Swapping residues in a nanobody against an ArnR1-like protein

The target was an archaeal ArnR1-like winged helix-turn-helix domain-containing protein.

Target sequence: MTNFAEKYLKDTLKAIYSFGSNLITVRRIRTYLRIKGSDRSKISLISRSLKLLERDGFLKRNGSRNPMSYKIVFLKEELTIPEIVFCIMKEKKISR

Starting nanobody, numbered sequentially along the chain: QVQLVESGGGLVQAGGSLRLSCAASGYTDSIRISGWFRQAPGKEREGVAAMNSDGTEILYADSVKGRFTISRDKGKNTVYLQMDSLKPEDTATYYCAALYFNRGGYLLAQWGQGTQVTVSS

Modelled complex:
């Protein structure tokens, strides 16, 4: 089985690395990846990728919801895309 | 600033064990992710194990699952990598890394100097 979540996280990071601005949105990423606005499943995977990056501190929301936008809060030179993906794709461990 | 110092590397025969340590100092409360990476000559650096700050989310590279264990002490200032059933292909320089927030709210990576692990057949 192909891990689509990991693929889209990598592709989302590639798009983010290509931008010269702090205005990261699902629309800008899907346009870079040539994904149609009607492709709800691929758009959902991009949105999940942005949320994972925010959860782990690589992105921060700009505060606007229409559209939801993010800014980069890490230095691109610190980690490669495979290293960021490795850091994010952690399994949850149930602790008591 | 966060500072990291690795220790515990060395030469070991295949099937053996080593325990790596990574002592952190400075702004250690700001660390979000701790991990171990390794790099063999002529290869790209690769992730080995990573753990979030409270230890509830852990990831291992597939090549080390079941053989390596990442852990930390109660003070969360030292992170360990227990390496069991070592193979020659585990030979590499091992680096600990910490991802932490600075005062400006940026996520930075700090790397240790590296410790050599050599596994002989």
């Amino acid at each position: 089985m192909t891990n689509f979540a990991e693929k889209y996280l990598k592709d989302t990071l590639k798009a983010i690395y290509s931008f010269g601005s702090n205005l990261i949105t699902v629309r800008r990423i899907r346009t870079y990846l040539r994904i149609k606005g009607s492709d709800r499943s691929k758009i959902s995977l991009i949105s999940r990728s942005l949320k994972l990056l925010e959860r782990d501190g690589f992105l921060k929301r700009n505060g606007s919801r229409n559209p939801m936008s993010y800014k980069i809060v890490f230095l691109k030179e610190e980690l490669t895309i495979p290293e960021i993906v490795f850091c994010i794709m952690k399994e949850k461990k149930i602790s008591r | 600033q966060v500072q990291l110092v690795e220790s515990g590397g060395g030469l070991v025969q295949a099937g053996g064990s080593l325990r790596l340590s990574c002592a952190a100092s400075g702004y250690t409360d700001s660390i979000r992710i701790s991990g171990w990476f390794r790099q063999a000559p002529g290869k790209e650096r690769e992730g080995v194990a990573a753990m979030n700050s409270d230890g509830t989310e852990i990831l291992y590279a597939d090549s080390v699952k079941g053989r390596f264990t990442i852990s930390r002490d109660k003070g969360k200032n030292t992170v360990y990598l227990q390496m069991d059933s070592l193979k020659p292909e585990d030979t590499a320089t091992y680096y600990c890394a910490a991802l932490y927030f600075n005062r400006g709210g940026y996520l930075l990576a700090q790397w240790g100097q590296g410790t050599q692990v050599t596994v002989s057949s």

None of these binders was made or assayed; all structures and binding effects are computed predictions.

The first round combined G55→V/A109→V. Binder G55, in CDR2, only grazed target K93, while A109, in CDR3, lay against target E78 and L79 and hydrogen-bonded to E78 through its backbone. The pair came out ahead in the prediction and became the baseline. V55 remained marginal, whereas V109 gave up the hydrogen bond and reached target F74. Elsewhere, binder I33 and L108 lost their packing against target C87 and L75, respectively. Valine may have filled nonpolar space that alanine left open, although the two swaps were not separated.

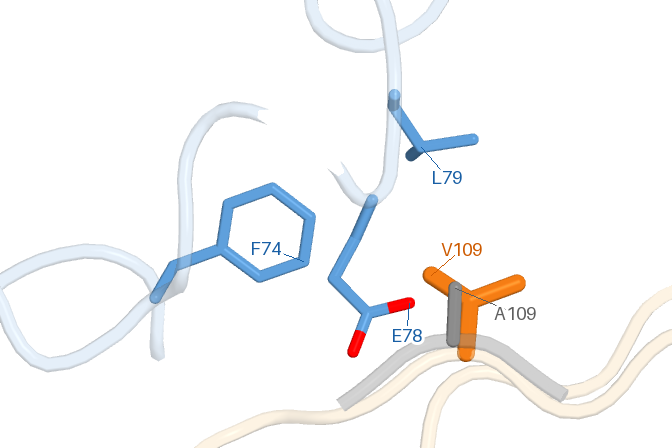
A109→V beside target F74, E78 and L79, with the old side chain gray, the new one orange and target residues blue. Throughout, dashed lines are the polar contacts of just the one model drawn; the text counts only contacts that most of the models share.

Next came N52→D/Y106→I. N52, in CDR2, brushed target K90, and Y106, in CDR3, rested on target V73 and L75. Predicted affinity was lower, so the baseline stood. D52 stayed peripheral, and I106 kept V73 but lost L75, which binder L108 picked up. A compact, branched side chain may have covered this nonpolar patch less well than a ring.

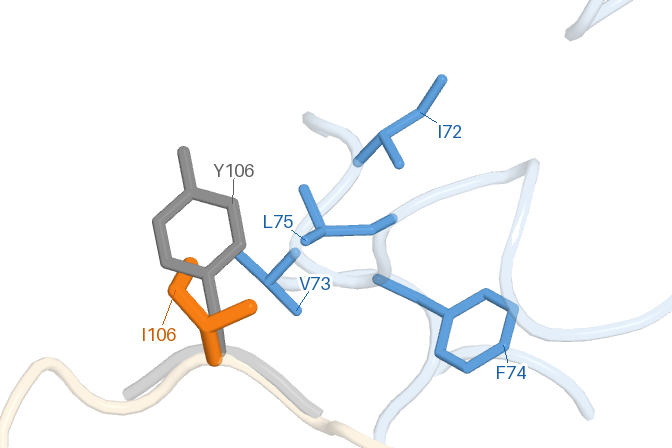
Y106→I with target I72, V73, F74 and L75.

The third round tried I58→V/L107→P. I58, in CDR2, touched target K93 and made a backbone-to-backbone hydrogen bond with E91. L107, in CDR3, bonded to target V73 in the same way and nestled against G57, F58 and F74. The variant fell far behind in the prediction and could not be placed reliably on the target. Proline lacks an amide hydrogen and restricts the backbone, so it plausibly disturbed the pairing with V73.

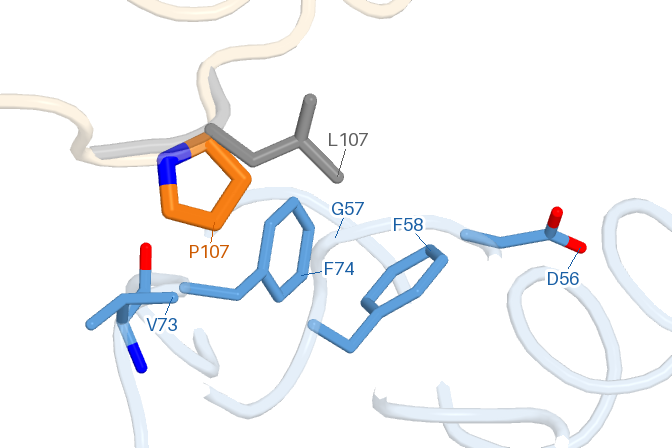
L107→P, overlaid on the baseline pose, with target G57, F58, V73 and F74.

In T56→V/L108→F, the CDR2 threonine had a main-chain hydrogen bond to target K93, and the CDR3 leucine skimmed target L75 and E78. These swaps were expected to hurt and were dropped. F108 settled against L75, but V56 had no persistent contact. Valine resembles threonine in shape but lacks its hydroxyl, and the added packing apparently did not compensate for the loosened CDR2 contact.

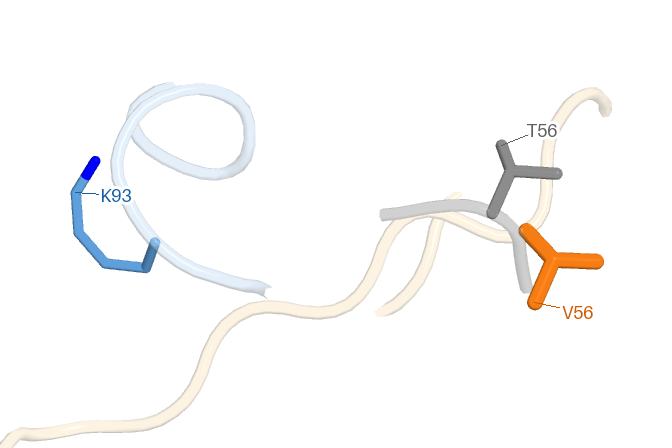
T56→V near target K93.

Round five made G105→P/L107→I in CDR3. G105 lay just within reach of target V73, and L107 occupied its site by G57, F58 and F74. Predicted affinity was much lower. P105 remained marginal. I107 retained F74 and the backbone bond to V73 but lost G57 and F58, and binder F101 also left G57. Isoleucine branches closer to the backbone than leucine and may have fitted poorly, though proline could also have distorted the loop.

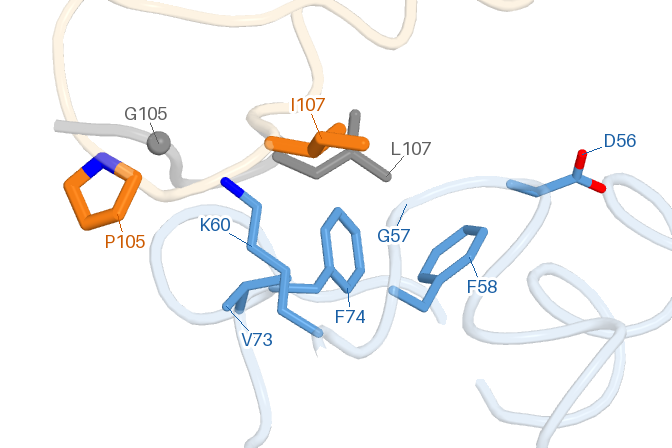
L107→I/G105→P with target G57, F58, V73 and F74.

I33→N/F101→Y altered a CDR1 residue that leaned on target D56 and a CDR3 residue that covered target G57. The design came out far behind in the prediction, without a dependable binding geometry. Both swaps added polar groups, which can be costly when shielded from water without a hydrogen-bond partner, but their shares of the loss were unknown.

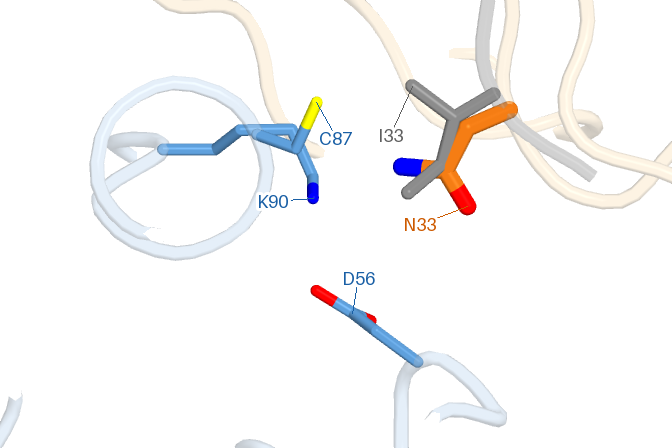
I33→N with target D56, C87 and K90.

The seventh round paired Y106→F/V109→I. Y106 contacted target V73 and L75, and V109 sat among target F74, E78 and L79. Together the swaps were expected to hurt badly, and the model found no convincing complex. The changes were chemically small, a hydroxyl removed and a carbon added, so the space around binder position 109 may already have been full.

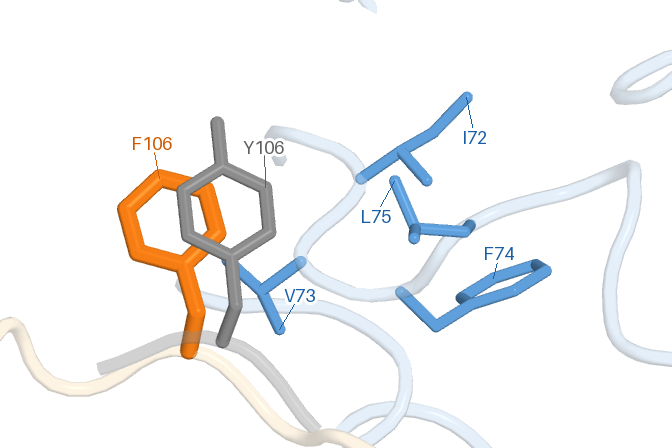
Y106→F with target I72, V73, F74 and L75.

T56→D/G105→L revisited the binder threonine whose backbone bonded to target K93 and the glycine at the fringe of target V73. Predicted affinity was lower, and the baseline was kept. D56 preserved the backbone bond but formed no salt bridge with the lysine, and L105 gained no real packing. The contacts did not explain the decline.

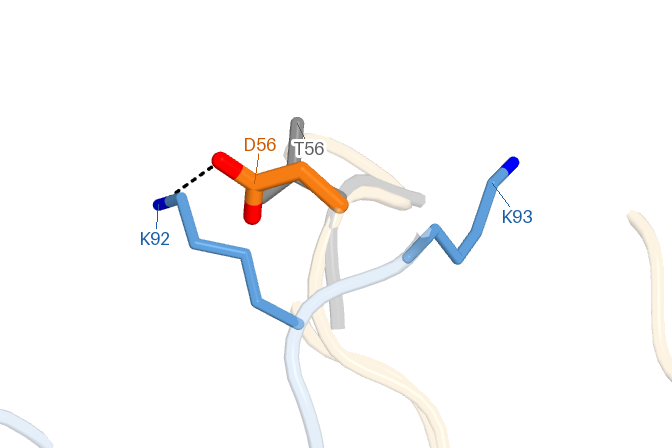
T56→D with target K92 and K93.

Round nine introduced A50→E/V55→I in CDR2. A50 lay against target F86, while V55 had only a glancing contact with target K93. The prediction put this variant far behind and left its position uncertain. Glutamate would have brought bulk and charge against an aromatic ring, near the acidic target residue E83, making it the likelier cause.

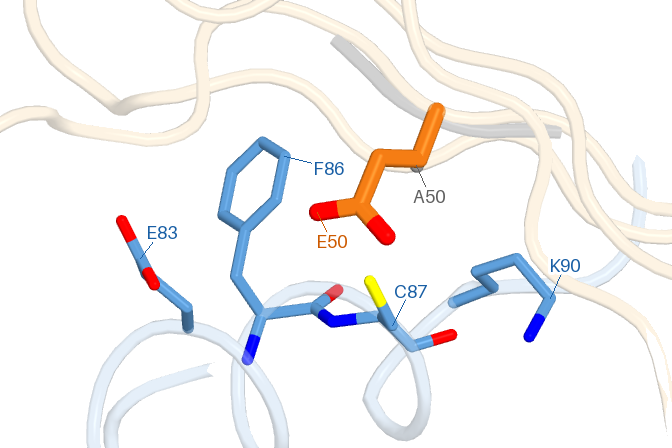
A50→E, overlaid on the baseline pose, with target E83, F86, C87 and K90.

The next pair was R32→S/L99→I. R32, in CDR1, lightly touched target R55, and L99, in CDR3, fitted among target F58, L79 and C87. Predicted affinity was far lower, with no trustworthy arrangement of the two proteins. The nonpolar site may have required the shape of leucine, although removing the arginine could also have mattered.

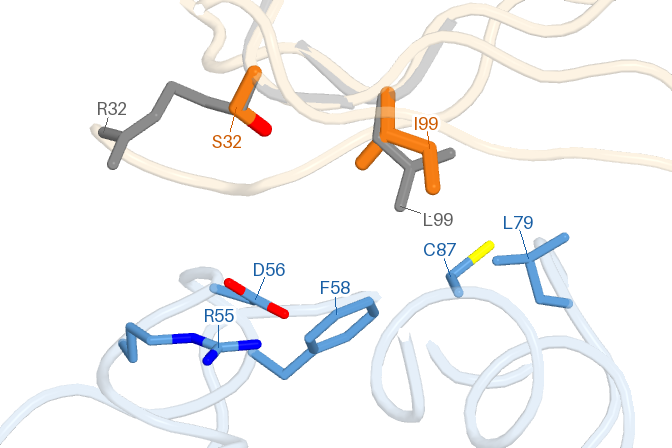
L99→I/R32→S with target R55, D56, F58, L79 and C87.

G105→I/L107→F again changed the binder glycine near target V73 and the leucine lodged against target G57, F58 and F74. This combination was expected to hurt severely and gave no credible docking. Phenylalanine may have been too large for the leucine site. Alternatively, the loop may have needed the flexibility of glycine, which isoleucine, proline and leucine would all restrict.

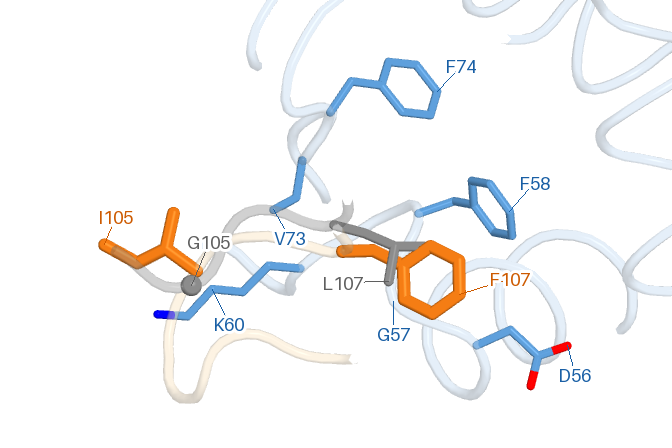
L107→F/G105→I with target G57, F58, V73 and F74.

Round twelve, A50→L/V109→I, enlarged both the alanine facing target F86 and the valine beside target F74, E78 and L79. It came out far behind in the prediction, again without a reliable complex. Both positions were consistent with tight spaces, since neutral leucine at 50 fared poorly just as glutamate had, and I109 did so with a second partner. Neither was tested alone.

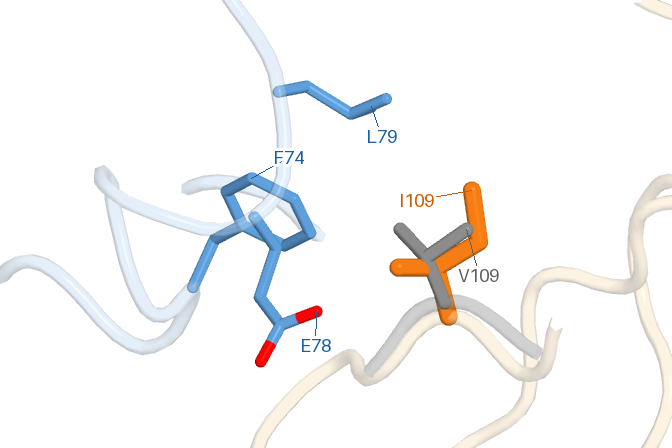
V109→I with target F74, E78 and L79.

I33→P/L107→H replaced the isoleucine against target D56 and the leucine against target G57, F58 and F74. Much lower affinity was predicted, and the placement of the nanobody was doubtful. Histidine would have put a polar ring into largely nonpolar surroundings, while proline could have reshaped CDR1.

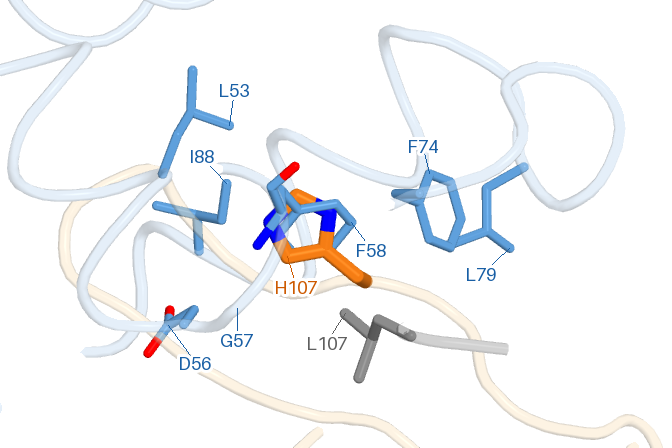
L107→H, overlaid on the baseline pose, with target G57, F58, F74 and L79.

Round fourteen applied V55→G/F101→L. V55 hovered at the edge of target K93, and F101 rested on target G57. Predicted affinity was higher, and this design became the baseline, retaining V109. The restored G55 still only grazed K93, and L101 made no lasting contact, but binder I33 regained target C87. The smaller residues may have let the loops settle more comfortably, although the contacts did not reveal which swap mattered.

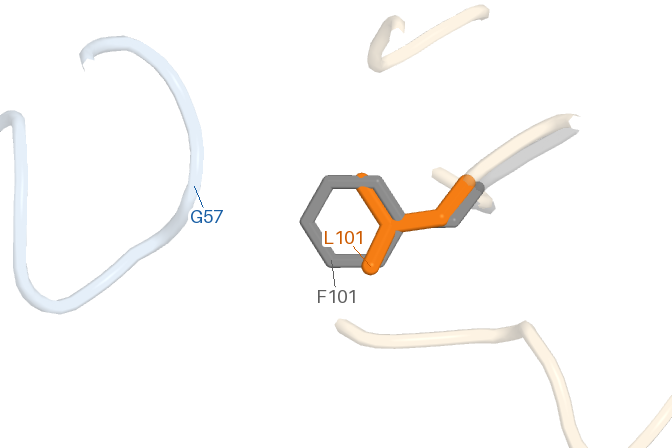
F101→L near target G57.

N52→D/L59→Q followed, both in CDR2. N52 lay at the margin of target K90, and L59 stretched across target F86, M89 and K90. The swaps were expected to help and were carried into a new baseline. Q59 kept those contacts and added a hydrogen bond to the M89 backbone. The backbone of binder G55 also bonded to target K93, while L99 lost target C87. Glutamine probably suited a site offering both packing and a polar partner. D52 stayed peripheral and had appeared in the unfavorable second round, so its contribution was unclear.

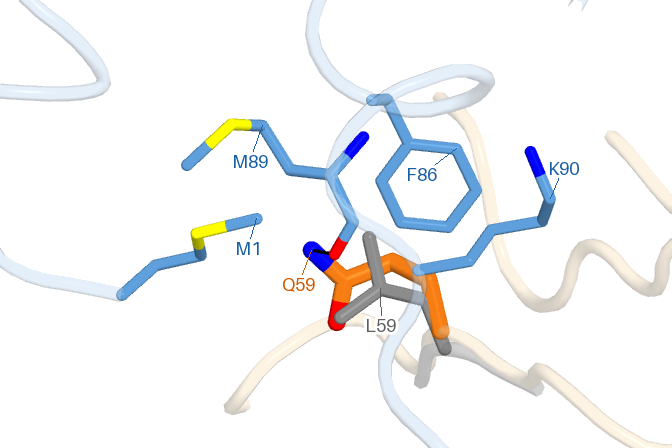
L59→Q with target F86, M89 and K90.

Round sixteen tried I58→A/L107→P, changing the residues whose backbones paired with target E91 and V73, respectively. The design fell far behind in the prediction. The nanobody adopted a different pose, with P107 against target Y17 and I81 and A58 lacking any consistent contact. As in the third round, disturbing both backbone pairings may have undone the original binding mode.

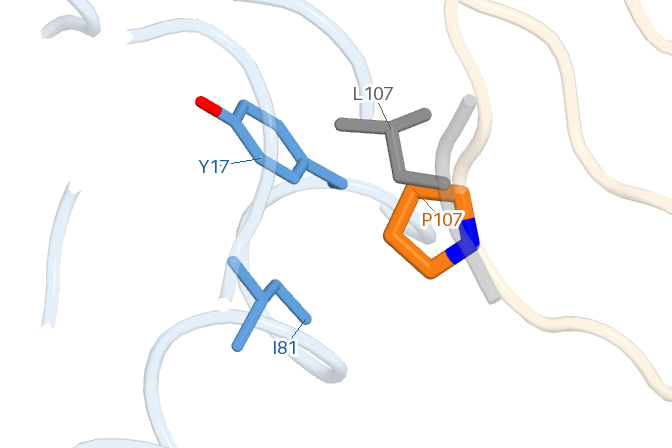
L107→P, with the baseline binder superimposed on the variant, near target Y17 and I81.

Q59→L/V109→A restored two starting residues. Q59 had contacted target F86, M89 and K90 and bonded to the M89 backbone, while V109 had touched target F74, E78 and L79. Predicted affinity was much lower. L59 kept the packing without the hydrogen bond, and A109 recovered its backbone bond to E78 but lost F74 and L79. Binder G55 and I58 also let go of target K93, although L99 and L108 regained target C87 and L75. The result supported the value of Q59 and V109 together without ranking them.

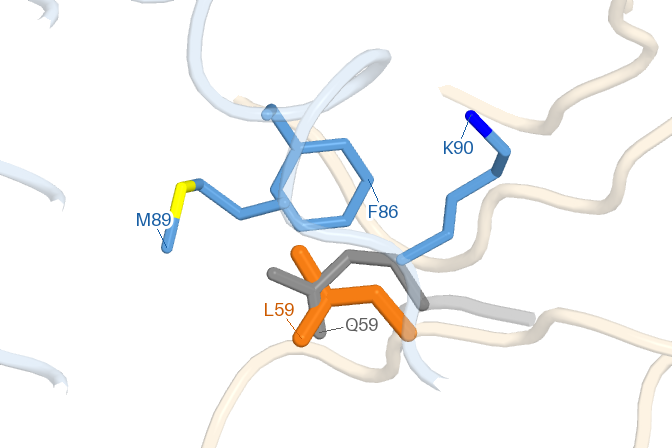
Q59→L with target F86, M89 and K90.

Round eighteen made E57→D/L108→E. E57, in CDR2, formed a salt bridge with target R55 and lay along K90, E91 and K92, while L108 just reached target E78. The pair was expected to hurt greatly and was discarded. D57 kept K90 but bridged to K93 instead of R55, and binder G55, T56 and I58 all lost their hold on K93. E108 merely brushed target K76. Aspartate was probably too short to reach R55, and its new pairing may have displaced the loop.

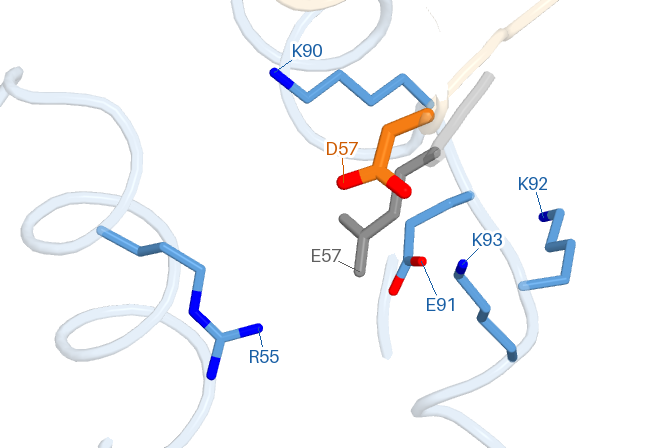
E57→D with target R55, K90, E91, K92 and K93.

The best design overall was the baseline from round fifteen, carrying N52→D/L59→Q/F101→L/A109→V. It came out far ahead of the start in the prediction, with a confidently modelled interface.

Final nanobody: QVQLVESGGGLVQAGGSLRLSCAASGYTDSIRISGWFRQAPGKEREGVAAMDSDGTEIQYADSVKGRFTISRDKGKNTVYLQMDSLKPEDTATYYCAALYLNRGGYLLVQWGQGTQVTVSS

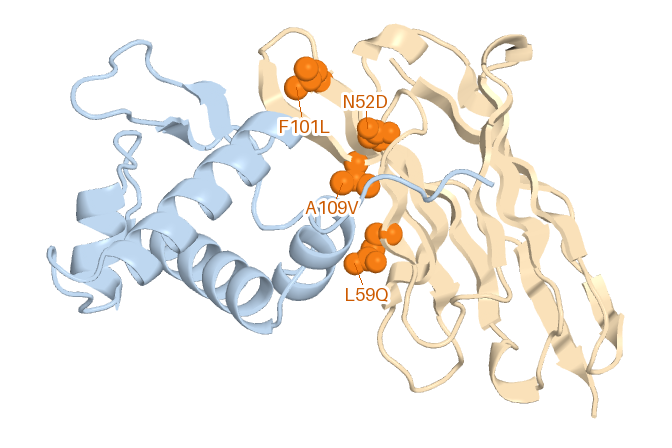
The whole final complex, with the target pale blue, the binder pale orange and side chains that differ from the start as orange spheres.

Against this target, the predictions favored closely fitted aliphatic side chains on the nonpolar surface around target F58, F74 and L79: leucine at binder positions 99 and 107 and valine at 109. Binder Y106 covered target V73, I33 met target D56 and C87, and the small A50 faced target F86. Framework residues completed the interface, with F37 and a salt-bridging R45 at target E83 and W111 at target L79.

Along the lysine-rich end of the target, the predictions favored polar contacts and backbone pairing. Binder Q59 bonded to the backbone of target M89, and the main chain of G55, T56 and I58 engaged target K93 and E91. Binder E57 supplied a negative charge with enough reach for target R55.

The predictions argued against replacing binder L107 or G105, enlarging A50 or V109, shortening E57 or I58, and putting asparagine or proline at 33. Because the swaps came in pairs, these cautions applied most firmly to the combinations tried. Even chemically conservative swaps often accompanied large predicted losses, suggesting that side-chain shape and length mattered as much as chemical class.